Biochemist: Which surface of the target does this nanobody cover?

Structural biologist: It lies across a stretch of beta strand and the neighbouring helices of a bacterial 14.7 kDa ribonuclease H-like protein. The patch mixes hydrophobic side chains with polar and charged ones. All structures and binding effects here are inferred by computation, not observed.

Biochemist: The target sequence is MTLTIHIDGAARGNPGPAAFAAVFLQDGQLLLEEKQFVGKTTNNVAEYLALLHALRRAAQMGARRLHIFSDSELLVRQMTGVYQVRDPKLRQLYEQAQELVRQFEEVRLTHVPRKQNRQADKLCNQALDEAERLGLTDHHPS

The starting nanobody is EVQLVESGGGLVQAGGSLRLSCVASGISLSTSLNAWYRQPPGNERDWVATILPGVPLYADSVKGRFTVSRDNAKNTLYLQMNSLEPEDTATYYCWDFFDQIWGQGTLVTVSS

Predicted starting complex, target first:
Amino acid sequence: MTLTIHIDGAARGNPGPAAFAAVFLQDGQLLLEEKQFVGKTTNNVAEYLALLHALRRAAQMGARRLHIFSDSELLVRQMTGVYQVRDPKLRQLYEQAQELVRQFEEVRLTHVPRKQNRQADKLCNQALDEAERLGLTDHHPS
Amino acid sequence: EVQLVESGGGLVQAGGSLRLSCVASGISLSTSLNAWYRQPPGNERDWVATILPGVPLYADSVKGRFTVSRDNAKNTLYLQMNSLEPEDTATYYCWDFFDQIWGQGTLVTVSS
């Protein structure tokens, strides 16, 4: 089983209310869309949470080969070894992501412009909008 | 058959401490994203804390007072609550993202 996955992470503020999303496709056919408010954190943490979730869900779905698209250049360059991961919090997430990647036959991670990642971006914003409407953010009023 | 069961709530005086537990069955917490939420009487549900692989996140109102942790051997999520104030009075819920399931809640009442 081979999956194409689009991921996105977002925070409103740095740090601020944050969410991630993942869109799973097989042969161009939509299989699953997921979004989740995660609390207050940074954009980069949210992007890594999206990756970690995508890897875990893909494994549960029985996928062996993944092509993951992200509009986070930092995430892609760190995961492909082009950039060092110096931030201790990001380093912990990076190491867990690398461990999960090793469990697959192949994982390709490709950076795409935001306009080519619209559905994941939309889902992230929906999760943040819903969290705000439901009062799940610590700070408010709203 | 997936279930989350909270316990450890009760009545406590301001300044006191409580430790809440959330025991999971039918799922493993060890690789999931889990959270504590609370719902004050007559109010909406608020986010309290999220435990990620490696790094917990806290709402500003509880930072320094609350600690979330997880014991993978017992498949249990914990919330240690210190320096409690009446504003912490709420029903506390645990949440598992991977299976999108809530616990039934445990009531914490903090008296003046």

How do they meet?

Structural biologist: Counting sequentially along each chain, with no antibody numbering scheme, the binder's framework residues Trp47 and Asp60 meet the target strand around Lys40. CDR2 reaches from that strand to the helices, while CDR3 sets Phe97 against the strands and Phe98 against the helix carrying the target's Arg56 and Arg57.

Biochemist: Take the starting design as the current lead. What does Pro53His + Phe97Asn do to it?

Structural biologist: Computed binding goes down sharply, and no reliable pose emerges. The binder's Pro53, in CDR2, rests on the target's Arg56 and Gln96, and its Phe97 on the target's Phe20, Gln36 and His53. Losing a rigid loop residue and an aromatic ring could each be costly, but the two effects can't be separated.

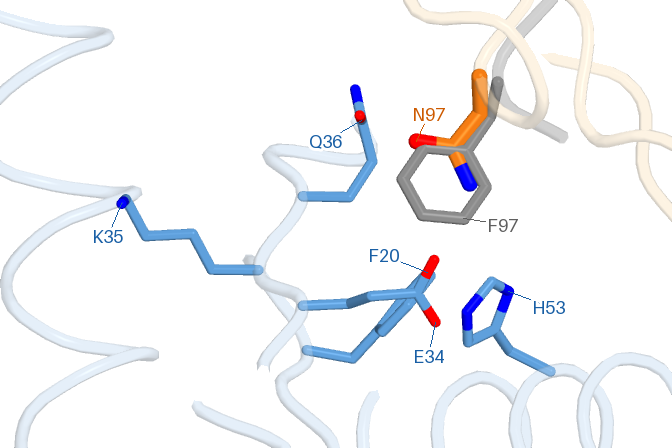
Phe97Asn near the target's Phe20, Gln36 and His53, with the old side chain gray, the new one orange and target residues blue. Dashes in these pictures mark polar contacts in a single prediction; the discussion ignores those that don't recur across predictions.

Biochemist: What about Phe98Met?

Structural biologist: It ranks higher and becomes the current lead. Phe98 touches the target's His53, Arg56, Arg57 and Gln60. Methionine keeps both arginines and the backbone hydrogen bond to Arg57. The shorter reach doesn't explain the gain, though a flexible chain may settle more comfortably along the arginines than a ring does.

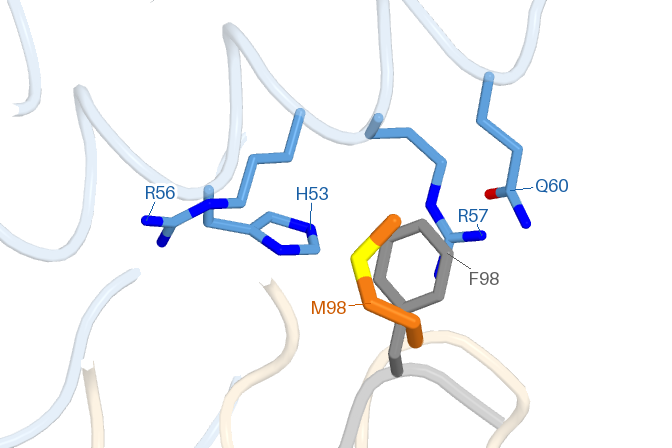
Phe98Met with the target's His53, Arg56, Arg57 and Gln60.

Biochemist: And Leu57Phe, in CDR2?

Structural biologist: That is predicted to be severely damaging. Leucine sits against the target's Thr41, whereas the variant finds no dependable placement. The site may suit leucine's shape better than a broad ring, but there is no pose to confirm it.

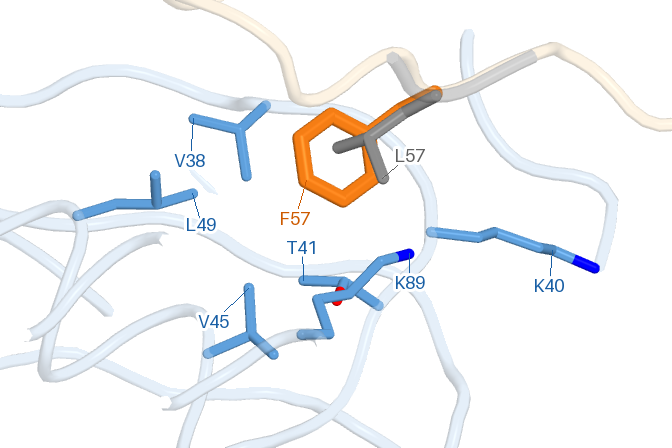
Leu57Phe among the target's Val38, Lys40, Thr41 and Val45.

Biochemist: Staying in that loop, how does Leu52Gly + Val55Lys fare?

Structural biologist: It ranks far lower, with no trustworthy pose. The binder's Leu52 leans on the target's Leu49, and its Val55 on the target's Leu93. Removing one hydrophobic side chain and putting a charge in place of the other probably undoes that nonpolar packing.

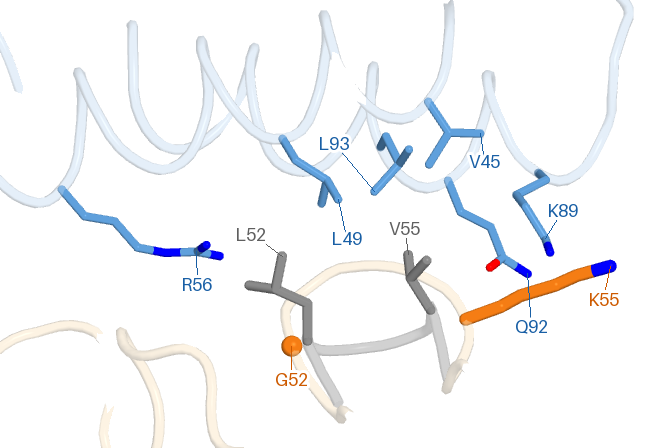
Leu52Gly + Val55Lys laid onto the earlier design's pose, near the target's Leu49, Lys89 and Leu93.

Biochemist: What happens in CDR1 with Thr31Asp?

Structural biologist: Computed binding goes down. Threonine only grazes the target's Arg56, and aspartate forms no lasting contact, so a nearby arginine doesn't guarantee a salt bridge. The binder's Leu57 picks up the target's Val38, evidently without compensating.

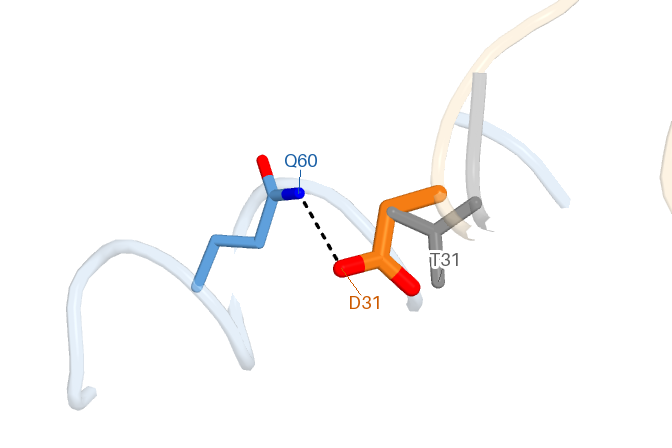
Thr31Asp near the target's Gln60, with the old binder laid onto the new pose.

Biochemist: And Asp99Ser, in CDR3?

Structural biologist: This step ranks lower. Neither side chain steadily engages the target. Elsewhere, the binder's Gly54 gains a backbone hydrogen bond to the target's Gln92, and Leu57 again meets Val38, so the contacts leave the decline unexplained.

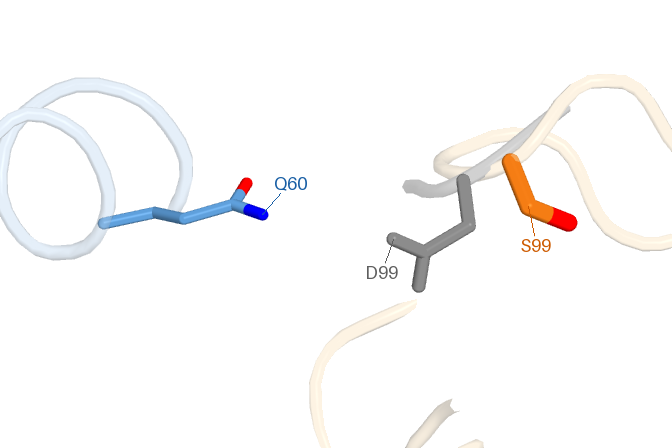
Asp99Ser with the target's Gln60.

Biochemist: What comes of Leu52Ile + Val55Phe?

Structural biologist: Computed binding goes up substantially, making this the current lead. Isoleucine preserves the contact with the target's Leu49. Where valine reaches only the target's Leu93, phenylalanine spans Val45, Lys89 and Leu93. A ring suits such a surface, since even lysine offers a hydrocarbon stem. That wider coverage is the likeliest cause, although neither substitution is tested alone. Meanwhile the binder's Phe97 trades the target's Glu34 and His53 for Val38, and Pro53 loses its backbone hydrogen bond to Gln96.

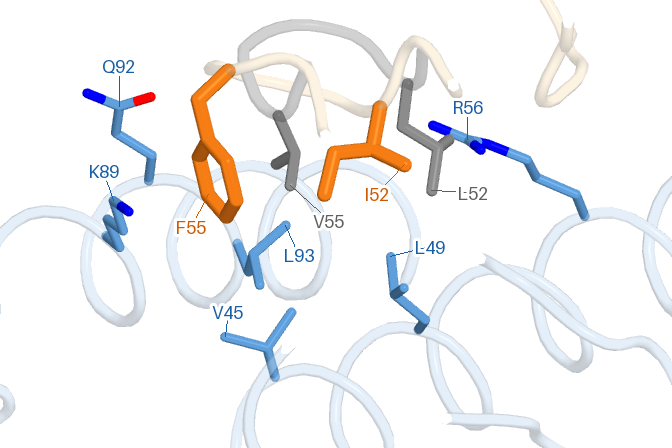
Leu52Ile + Val55Phe with the target's Val45, Leu49, Lys89 and Leu93.

Biochemist: How about Leu57Tyr + Met98Gln?

Structural biologist: The pair is predicted to be very damaging and yields no convincing pose. In the current lead, Leu57 touches the target's Thr41, and Met98 lies along Arg56, Arg57 and now Gln60. Tyrosine may repeat the trouble seen with phenylalanine, and glutamine's polar amide may pack less well than methionine. Either could be responsible.

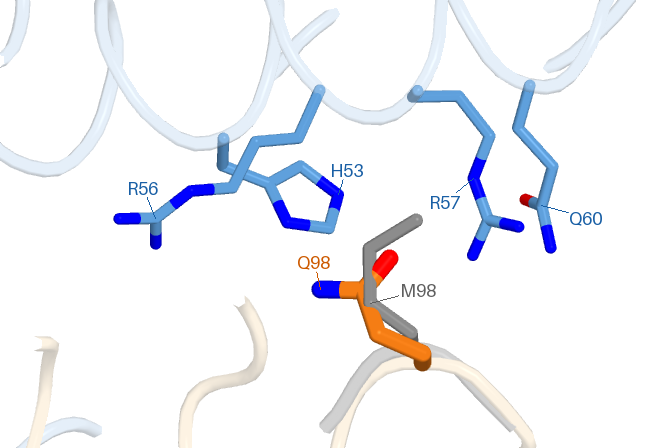
Met98Gln laid onto the earlier design's pose, beside the target's Arg56, Arg57 and Gln60.

Biochemist: What does Gly54Thr do in CDR2?

Structural biologist: It ranks lower. Glycine just brushes the target's Gln92, while threonine presses against Gln92 and Gln96. But CDR3 changes too: Phe97 swaps the target's Val38 for His53, and Met98 lets go of Gln60. I infer that a side chain here disturbs how the binder sits.

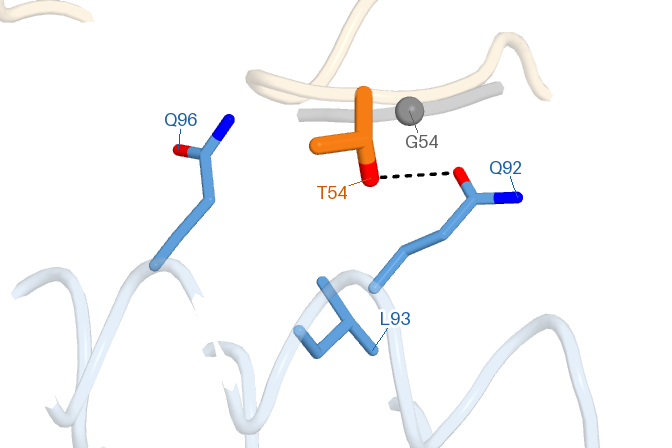
Gly54Thr with the target's Gln92, Leu93 and Gln96.

Biochemist: And Phe55Asp + Leu57Phe?

Structural biologist: Computed binding goes down. Aspartate gives up the ring's hold on the target's Val45, Lys89 and Leu93 and scarcely reaches Gln92. Phe57 does find room this time, against the target's Lys40, Thr41 and Val45, and Gly54 gains a backbone hydrogen bond to Gln92. So a ring can fit at 57, but these gains seem not to repay the lost packing at 55.

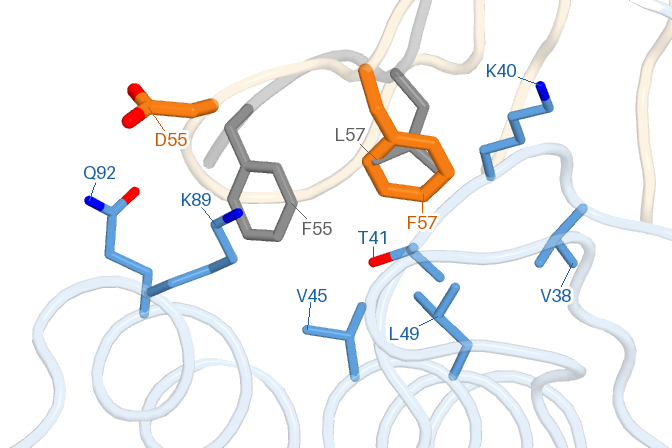
Phe55Asp + Leu57Phe with the target's Lys40, Thr41, Val45, Lys89 and Gln92.

Biochemist: Where does Gly54Met + Leu57Met land?

Structural biologist: It ranks much lower. Met54 makes only glancing contact with the target's Gln92, while Met57 keeps Thr41 and adds Leu49. Pro53 regains its hydrogen bond to the target's Gln96, and Phe97 returns from Val38 to Glu34 and His53. That resembles the arrangement before Leu52Ile + Val55Phe, but doesn't account for so large a drop.

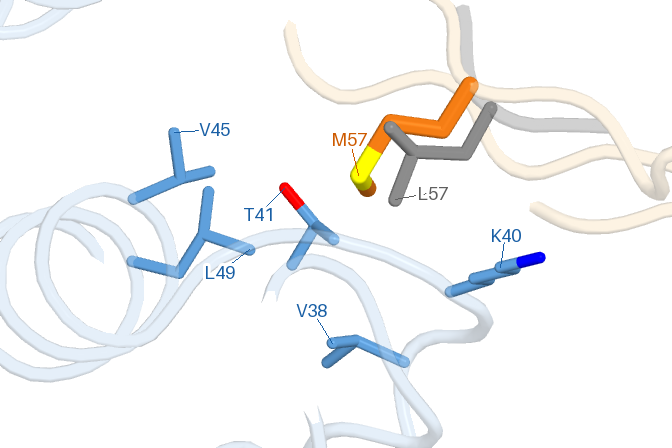
Leu57Met with the target's Val38, Thr41, Val45 and Leu49.

Biochemist: Back in CDR3, what about Asp99Ala + Gln100Lys?

Structural biologist: It is predicted to be advantageous and takes over as the current lead. Position 99 still has no steady partner. Gln100 merely skims the target's Lys35 and Gln36, whereas lysine lies against Glu34 and forms a salt bridge with it. That charge pairing is a plausible source of the gain, though removing the aspartate may contribute.

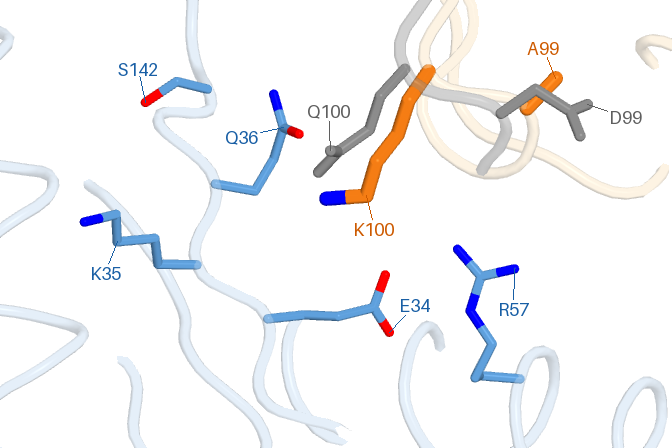
Asp99Ala + Gln100Lys near the target's Glu34, Lys35 and Gln36.

Biochemist: How does Ser30Ala + Gly54Thr compare?

Structural biologist: Computed binding goes down. Position 30, in CDR1, stays clear of the target either way. Thr54 again meets the target's Gln92 and Gln96, but neighbouring Pro53 comes away from the target's Leu52 and Leu93. Since Gly54Thr alone also ranks lower, it is the likelier cause.

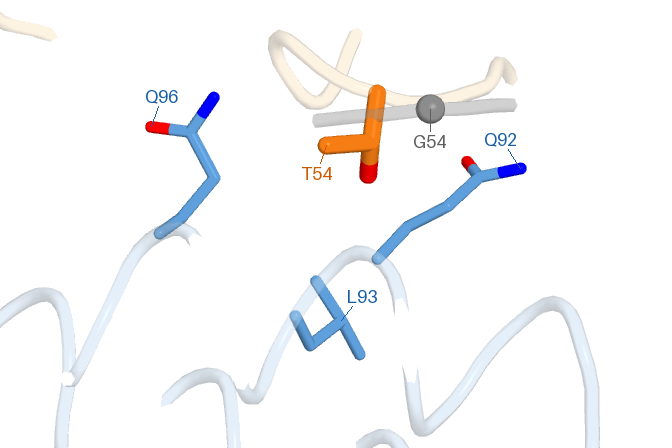
Gly54Thr beside the target's Gln92, Leu93 and Gln96.

Biochemist: And Gly54Thr + Phe97Leu?

Structural biologist: That is predicted to be damaging. Thr54 hydrogen-bonds to the target's Gln92, yet Pro53 loses the same leucines. Leu97 keeps the target's Phe20 and Gln36 and exchanges Val38 for His53, while the binder's Leu33 takes up Val38. With threonine present, I can't tell whether leucine itself costs anything.

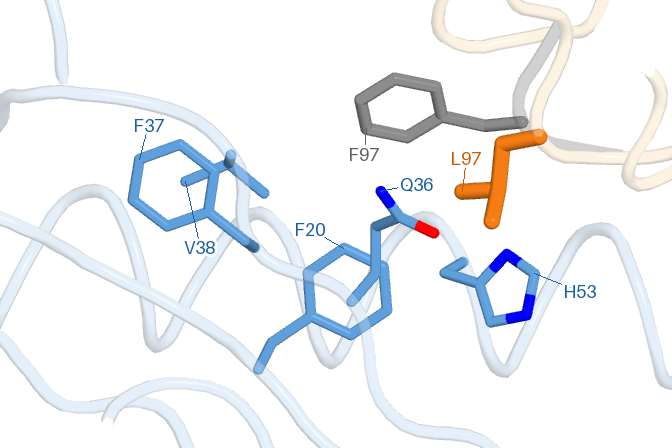
Phe97Leu with the target's Phe20, Gln36, Val38 and His53.

Biochemist: What does Pro53Glu do?

Structural biologist: Computed binding falls steeply. Proline nestles against the target's Leu52, Leu93 and Gln96. Glutamate keeps Leu52, hydrogen-bonds to the target's His53, and makes a salt bridge and a backbone hydrogen bond with Arg56. However, the whole binder shifts. Its Trp47 leaves the target's Phe37, and its Phe97 leaves Phe20 and Val38. New contacts from the binder's Leu33, Tyr37 and Glu44 apparently can't replace that packing.

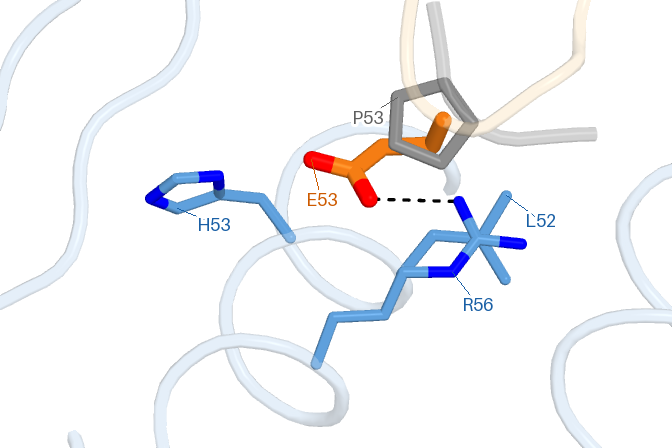
Pro53Glu with the target's Leu52, His53 and Arg56, the old binder laid onto the new pose.

Biochemist: Which design comes out best overall?

Structural biologist: The one carrying Leu52Ile + Val55Phe + Phe98Met + Asp99Ala + Gln100Lys. It ranks far higher than the start, and its interface is predicted with confidence.

Its sequence is EVQLVESGGGLVQAGGSLRLSCVASGISLSTSLNAWYRQPPGNERDWVATIIPGFPLYADSVKGRFTVSRDNAKNTLYLQMNSLEPEDTATYYCWDFMAKIWGQGTLVTVSS

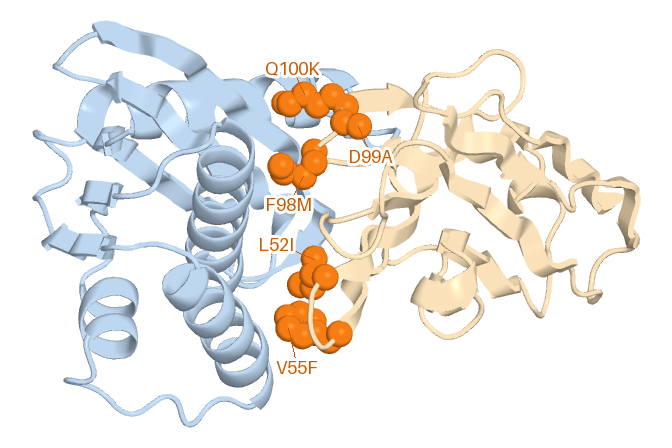
The whole final complex, with the target pale blue, the binder pale orange and side chains that differ from the start as orange spheres.

Biochemist: So what does this target want from a binder?

Structural biologist: The predictions favor hydrophobic coverage from CDR2: an aliphatic residue at 52 on the target's Leu49, proline at 53 on its Leu52 and Leu93, an aromatic ring at 55 across Val45, Lys89 and Leu93, and leucine at 57 on Thr41. In CDR3, they favor keeping Phe97 over the target's Phe20, Gln36 and Val38, with flexible methionine at 98 along Arg56 and Arg57 and lysine at 100 beside Glu34.

The binder's Trp47 on the target's Phe37, Gly39 and Lys40, its Thr50 hydrogen bond to the Val38 backbone, and its Asp60 salt bridge with Lys40 also support the modelled interface, though no step varies them.

The predictions argue against charges at binder positions 53 and 55, aspartate at 31, and replacing Gly54 or Leu57, although some of that evidence comes from paired substitutions. Above all, they disfavor adding a local contact at the expense of hydrophobic packing elsewhere.